# Shaping a minibinder for a bacterial PIN-family toxin

A tyrosine sits on one of the target's helices, with the binder's first helix gathered around its ring and acidic side chains nearby. The target is a putative PIN-family toxin component of a bacterial toxin-antitoxin system, and the binder is a 66-residue miniprotein with three helices.

Target: MKIVIDTNVVASAIFFGGQPRKLLELLLERRLEAFVSPEIIEEYHETVHYLQNKYPVKKVAVPLTHIVAACQMIEPETQLHVCRDPDDDKFIECAIDAQCLYIVSGDKDLLSLKRIKDIQVVTVAEFFQRVWNE

Starting binder: NIENLSPKKQARVVYGSRRSRRRPTFAELRGLFLRPMALDGMSLDDPGDRALFERLIAQVRRYLAQ

Predicted structure:
């Protein structure tokens, strides 16, 4: 199972838990494959760093470094301009170049795309309900 | 109002980030991993943290060999 994970899902898993954290536990157990590019790693770091400064007393259960180490880093070759937020195009580009089946996101703009080529954009809940629950 | 934005968008505003399609150098990729490790309280004196660092550097080397 090859996926790309939106930054806000990673951040939710680190700081708040729930199904996002269960998804990252599967990644750490090597039961699914997550792909990143350098731009995606930079956004993960920037967002987690921002949240750590905003909530300085909150202890995180899983360090971002462990999550990134479990991902596979690729060099993107595809360039697209399909997202309302142009900074989100990198997730789709990575998913295409890594031949992923899913992009997991809670972002309404990304979710509104539904499908690009053979890649489906799903929430974490949808991922567990219809994709992984076997 | 910034607080109506998602966390990744809030971070982008606060830090003034811009999308770059430039291929990063080895030094930039190494820095991308080392700063978060230090912020996570990791130490290369710890065997587990050292093993994690070596996995990350191996990924960087594979990426740059492409």
């Amino acid at each position: 199972m090859k996926i790309v994970i939106d930054t806000n899902v990673v951040a939710s898993a680190i700081f708040f838990g729930g199904q996002p954290r269960k998804l990252l536990e599967l990644l750490l157990e090597r039961r699914l494959e997550a792909f990143v590019s350098p731009e995606i790693i930079e956004e993960y770091h920037e967002t987690v760093h921002y949240l750590q400064n905003k909530y300085p007393v909150k202890k995180v259960a899983v360090p971002l470094t462990h999550i990134v180490a479990a991902c596979q880093m690729i060099e993107p070759e595809t360039q697209l301009h399909v997202c309302r937020d142009p900074d989100d195009d990198k997730f789709i580009e990575c998913a295409i170049d890594a031949q992923c089946l899913y992009i997991v996101s809670g972002d309404k703009d990304l979710l509104s795309l539904k499908r690009i080529k053979d890649i489906q954009v799903v929430t974490v809940a949808e991922f567990f309900q219809r994709v992984w629950n076997e | 109002n910034i607080e109506n934005l998602s966390p990744k968008k809030q971070a982008r505003v606060v830090y003034g980030s811009r999308r770059s399609r430039r291929r990063p150098t080895f030094a930039e990729l190494r820095g991308l991993f080392l700063r978060p490790m230090a912020l996570d309280g990791m130490s290369l004196d710890d065997p587990g943290d050292r093993a994690l660092f070596e996995r990350l550097i191996a990924q960087v080397r594979r990426y740059l060999a492409q």

All structures and changes in binding here come from computation, not experiment. Each mutant is built on the best design so far, the current lead, and compared with it.

## R23K+P24E

According to the prediction, R23K+P24E makes the starting binder worse at holding the target. Both positions lie in the loop after the binder's first helix. Lysine keeps arginine's salt bridge to target E75, and glutamate rests against target P38 as proline did. These contacts don't explain the loss, and neither mutation can be blamed alone.

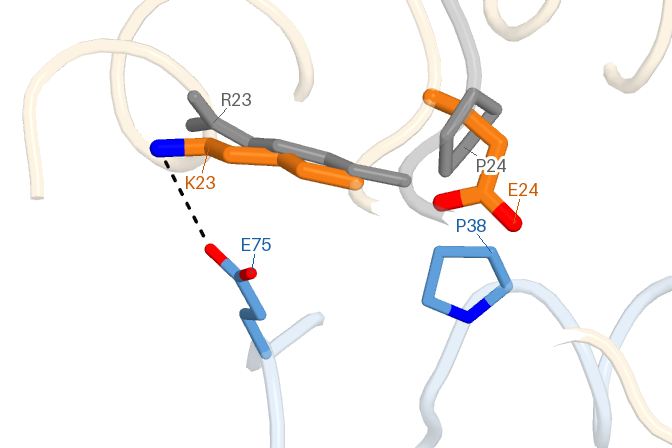
R23K+P24E beside target P38 and E75, with old side chains in gray, new ones in orange and target residues in blue. Only one of the repeated predictions is pictured each time, with dashes for its possible hydrogen bonds; only those that persist from model to model count as bonds in the text.

## R23N

The complex with R23N is likely looser than with the current lead. The short, neutral asparagine hardly reaches target E75, and losing that salt bridge plausibly contributes. The starting design stays.

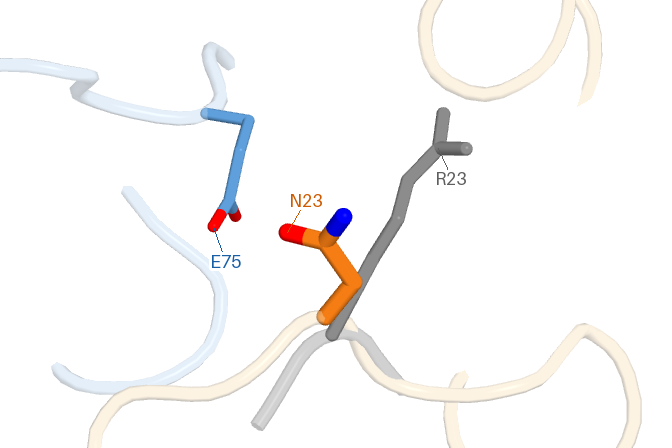
R23N near target E75.

## P36N

P36N is expected to strengthen the complex. In the binder's second helix, asparagine lies against target H45 just as proline did. Farther off, binder Y63 and Q66 gain hydrogen bonds to target E75, while the binder's first loop loses some contacts. Removing a proline may let the helix settle more comfortably. This mutant becomes the current lead.

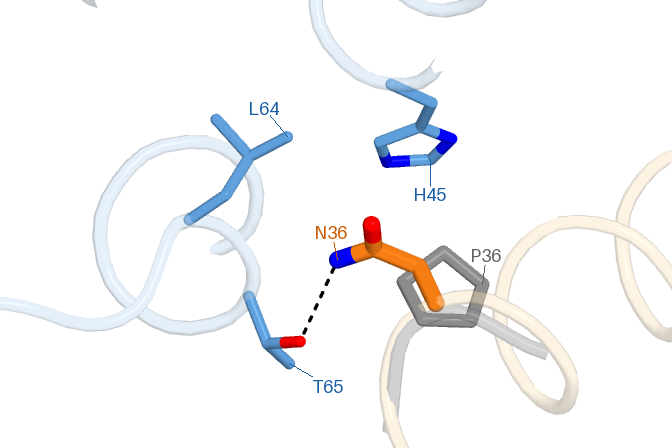
P36N with target H45, L64 and T65.

## R23N on the P36N background

With R23N added to the new lead, the binder is predicted to bind about as before. This time asparagine hydrogen-bonds to target E75, perhaps making up for the salt bridge. The value of a charge here seems to depend on the surrounding design. R23 stays.

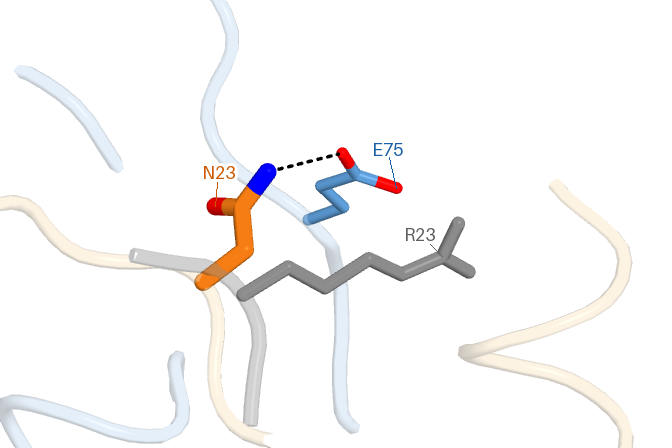
R23N and target E75 on the P36N background.

## Y63Q

Relative to the current lead, Y63Q gives a poorer binder in the model. Tyrosine, in the binder's third helix, spans target P38, M73, I74 and E75, and hydrogen-bonds to E75. Glutamine still meets M73 and I74 and bonds to the M73 backbone, but loses P38 and E75. It probably cannot cover what the ring does.

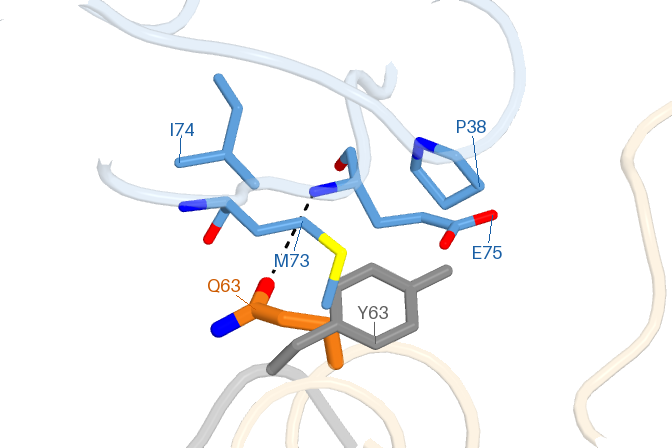
Y63Q among target P38, M73, I74 and E75.

## Y63G

For Y63G, the predicted outcome is a loss of affinity. With no side chain, the position only grazes target M73, I74 and E75, and new contacts from the binder's first loop don't compensate. Both substitutions suggest that this patch favors a broad side chain, and Y63 stays.

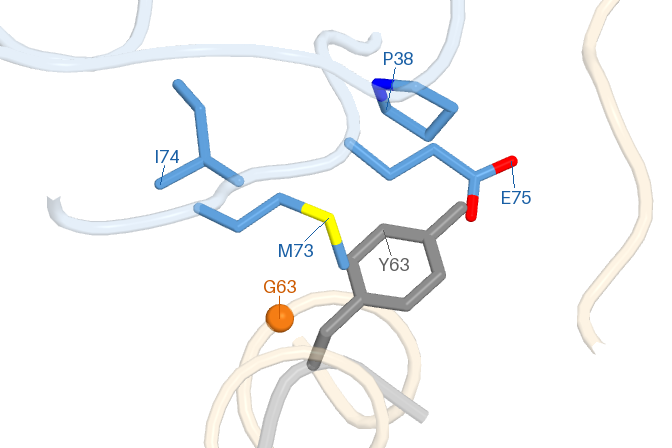
Y63G with target P38, M73, I74 and E75.

## R12K

According to the prediction, R12K leaves the binder no better or worse at holding the target. From the binder's first helix, arginine forms salt bridges with target D85 and D87, whereas lysine keeps only the one with D87. A positive charge near these aspartates may be enough. The lead keeps R12.

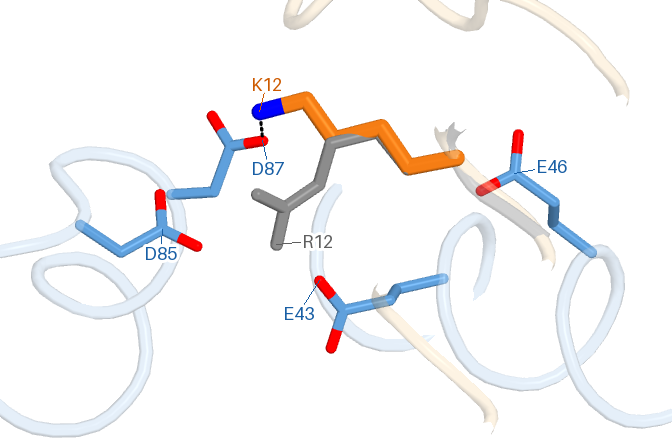
R12K near target E43, E46, D85 and D87.

## M42K

The complex bearing M42K is likely tighter than the current lead's. In the loop after the binder's second helix, lysine preserves methionine's contacts with target P63 and T65 and adds a hydrogen bond to target H66. A long hydrocarbon stem with a polar tip seems to suit this spot. M42K is carried forward.

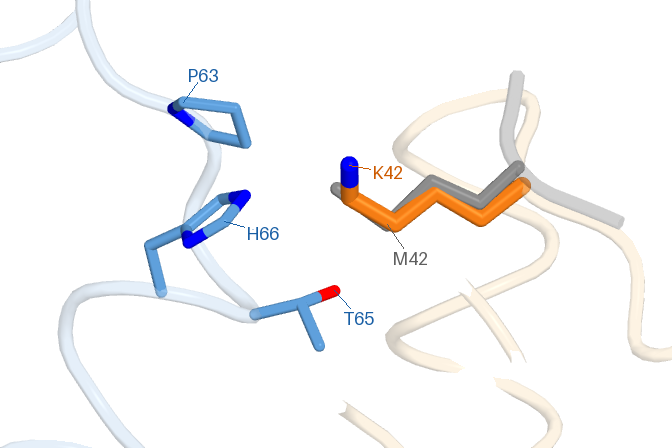
M42K beside target P63, T65 and H66.

## L52N

L52N is expected to weaken the complex sharply. Leucine, in the binder's third helix, leans on target T65 and H66, but asparagine makes no lasting contact. Binder K42 also loses its hold on both residues, suggesting that the leucine supports this whole corner of the interface. L52 stays.

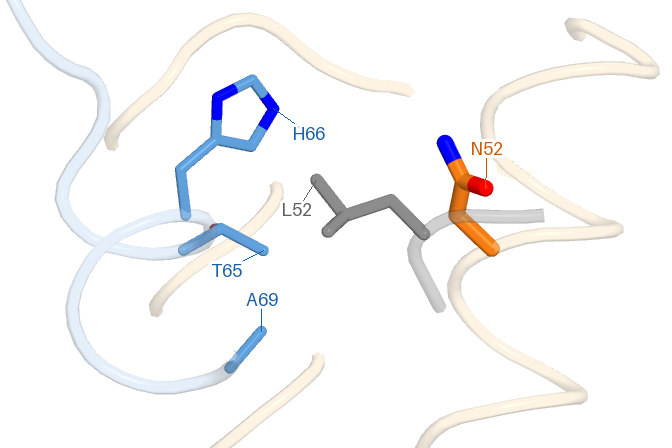
L52N near target T65, H66 and A69.

## K8S+Q59M

With K8S+Q59M, the binder is predicted to bind the target more readily. In its first helix, serine gives up lysine's salt bridges to target D6, D88 and D107, but stays against target T7, E43 and T47 and adds a side-chain hydrogen bond to target N8. Binder K9 picks up a salt bridge to target D85.

In the third helix, methionine trades glutamine's hydrogen bond to the target's C71 backbone for contact with target A69, while still touching target M73. Either the polar rearrangement or the added nonpolar contact could be responsible. Both mutations join the lead.

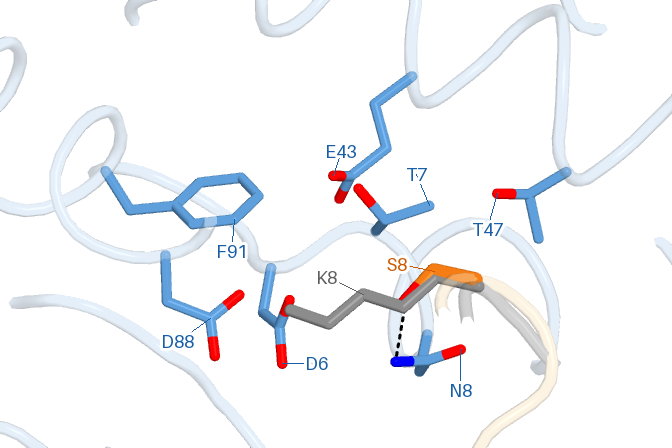
K8S among target D6, T7, N8, E43, T47, D88 and F91.

## L29H

Relative to the current lead, L29H makes a much poorer binder in the model. In the binder's second helix, histidine touches target P38 and M73 just as leucine does, so the contacts alone don't account for the drop. A rigid, polar ring may fit poorly against these nonpolar residues. L29 is kept.

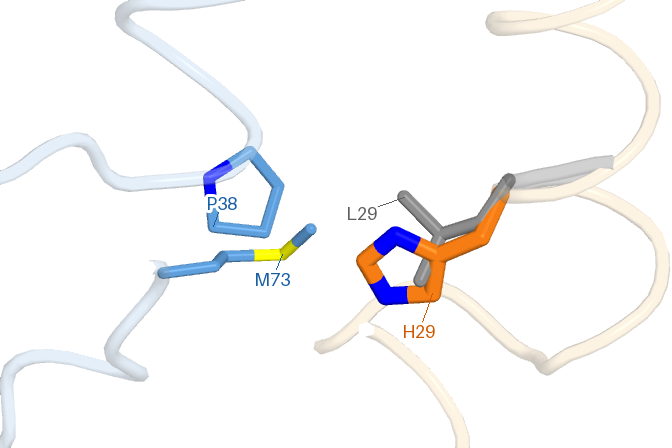
L29H against target P38 and M73.

## Y15F

The predicted outcome of Y15F is a large loss of affinity. Phenylalanine, in the binder's first helix, still lies against target H49 and Y50, but loses tyrosine's contact with target E46 and its hydrogen bond to target N53. Only a hydroxyl has gone, so that group probably helps anchor the ring. Y15 stays.

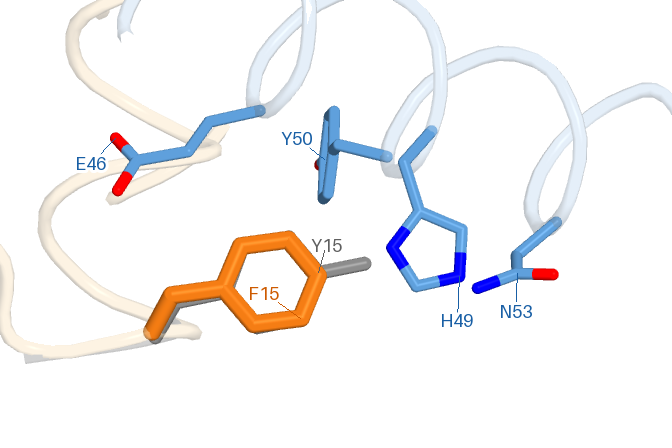
Y15F with target E46, H49, Y50 and N53.

## L32D

According to the prediction, L32D makes the binder worse at holding the target. Leucine reaches from the binder's second helix to target I41, E42 and H45, while aspartate has no stable partner. It offers less nonpolar surface and may also be repelled by E42. The lead is unchanged.

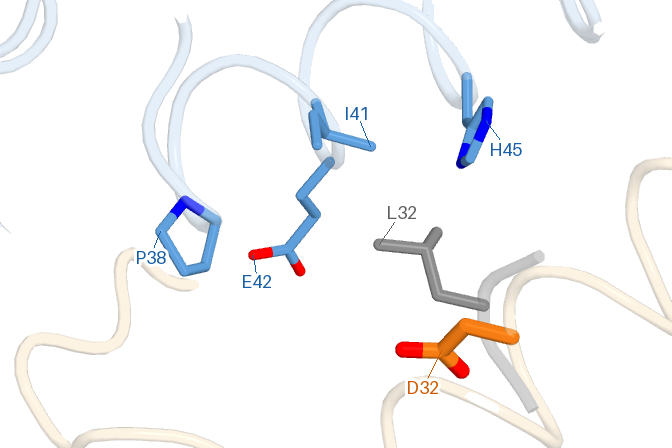
L32D near target P38, I41, E42 and H45.

## K9E

The complex with K9E is likely far looser than with the current lead. Lysine's salt bridge to target D85 disappears, and glutamate finds no consistent contact. Binder S6 and S8 also lose hydrogen bonds to target N8. Repulsion from the acidic patch may unsettle this end of the first helix, and K9 is retained.

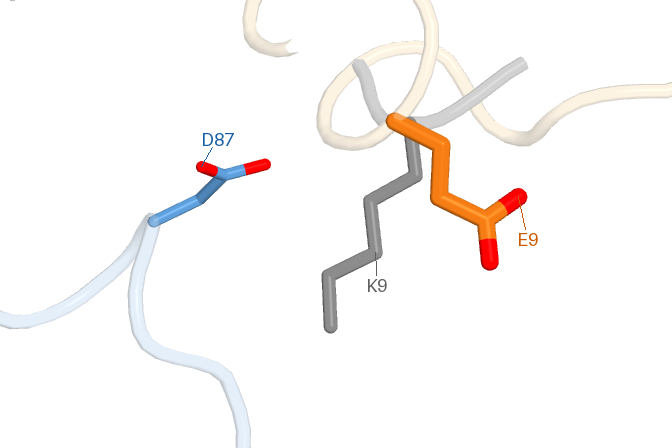
K9E near target D87, with the old binder laid onto the new pose.

## S20T

S20T is expected to weaken the complex. Both serine and threonine hydrogen-bond to target E39 through the binder's backbone, so the contacts leave the result unexplained. Threonine's branching might restrict the loop. S20 stays.

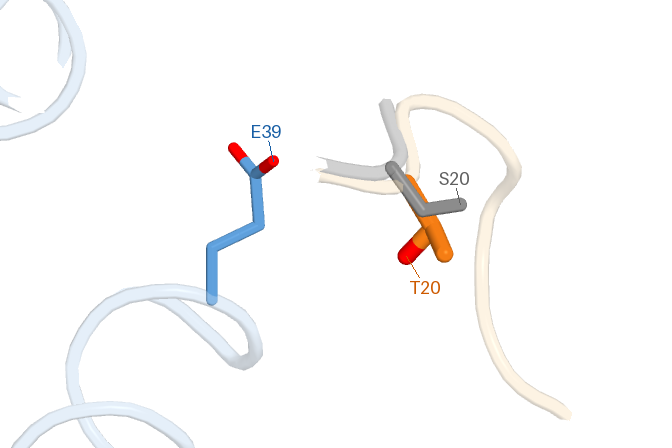
S20T beside target E39.

## S8K+K42M

With S8K+K42M, which restores two starting residues, the binder is predicted to bind less readily. K8 makes salt bridges to target D6, E43 and D88, but serine's hydrogen bonds to target N8 are lost, as is binder K9's bridge to target D85. M42 cannot keep the hydrogen bond to target H66.

This agrees with the earlier gain from M42K, so it doesn't establish what position 8 contributes alone. The lead keeps S8 and K42.

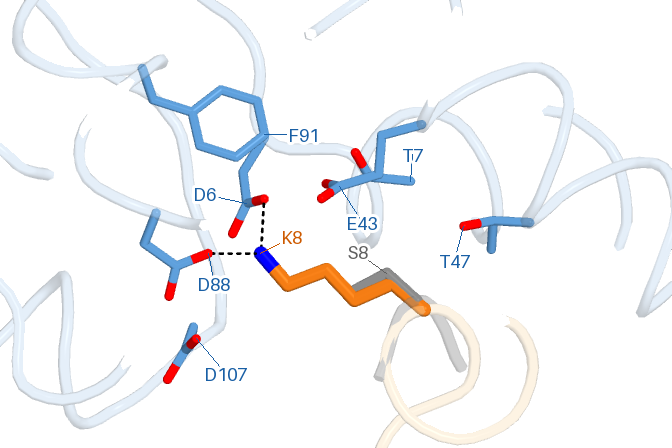
S8K among target D6, T7, E43, T47, D88, F91 and D107.

## M37I

In the model, M37I gives a binder equivalent to the current lead. Isoleucine, in the binder's second helix, settles against target T65, which methionine only brushes. However, binder N36 and K42 lose their contacts with T65, which may cancel any benefit. M37 stays.

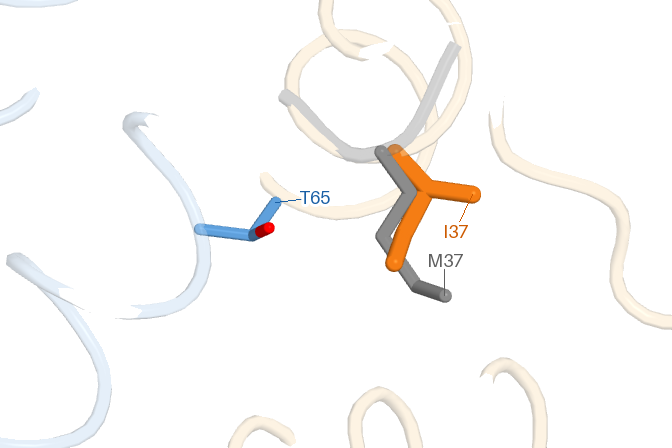
M37I next to target T65.

## The resulting design

The best design overall carries K8S+P36N+M42K+Q59M. It is predicted to bind far better than the starting design, and its interface is modelled with confidence.

Final binder: NIENLSPSKQARVVYGSRRSRRRPTFAELRGLFLRNMALDGKSLDDPGDRALFERLIAMVRRYLAQ

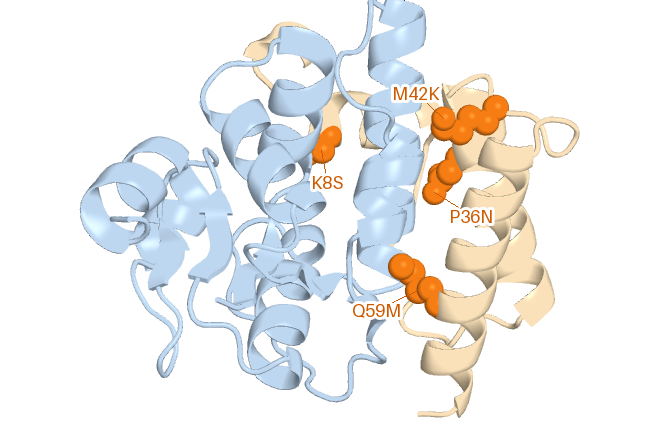
The whole final complex, with the target in pale blue, the binder in pale orange and side chains that differ from the start as orange spheres.

## What this target wants

Near target D85 and D87, the predictions favor positive charge: lysine at binder position 9, and arginine or lysine at 12. More salt bridges are not automatically better, since serine at 8 is favored as a pair with methionine at 59. Beside target Y50, binder position 15 needs tyrosine, whose hydroxyl reaches target N53.

The predictions also favor nonpolar cover from the binder's other helices: L29 over target P38 and M73, L32 against target I41, and L52 against target T65 and H66. The broad ring of binder Y63 links target P38 and M73 to E75. Around target H45 and H66, asparagine at binder position 36 and lysine at 42 are preferred, and both make hydrogen bonds in the final model. Position 37 accepts methionine or isoleucine, while 23 tolerates asparagine in only one of the two backgrounds tried.

The changes the predictions most disfavor are a negative charge at binder position 9, loss of the hydroxyl at 15, and polar replacements at 29 and 52. Aspartate at 32, a smaller side chain at 63, threonine at 20 and the R23K+P24E pair are also best avoided.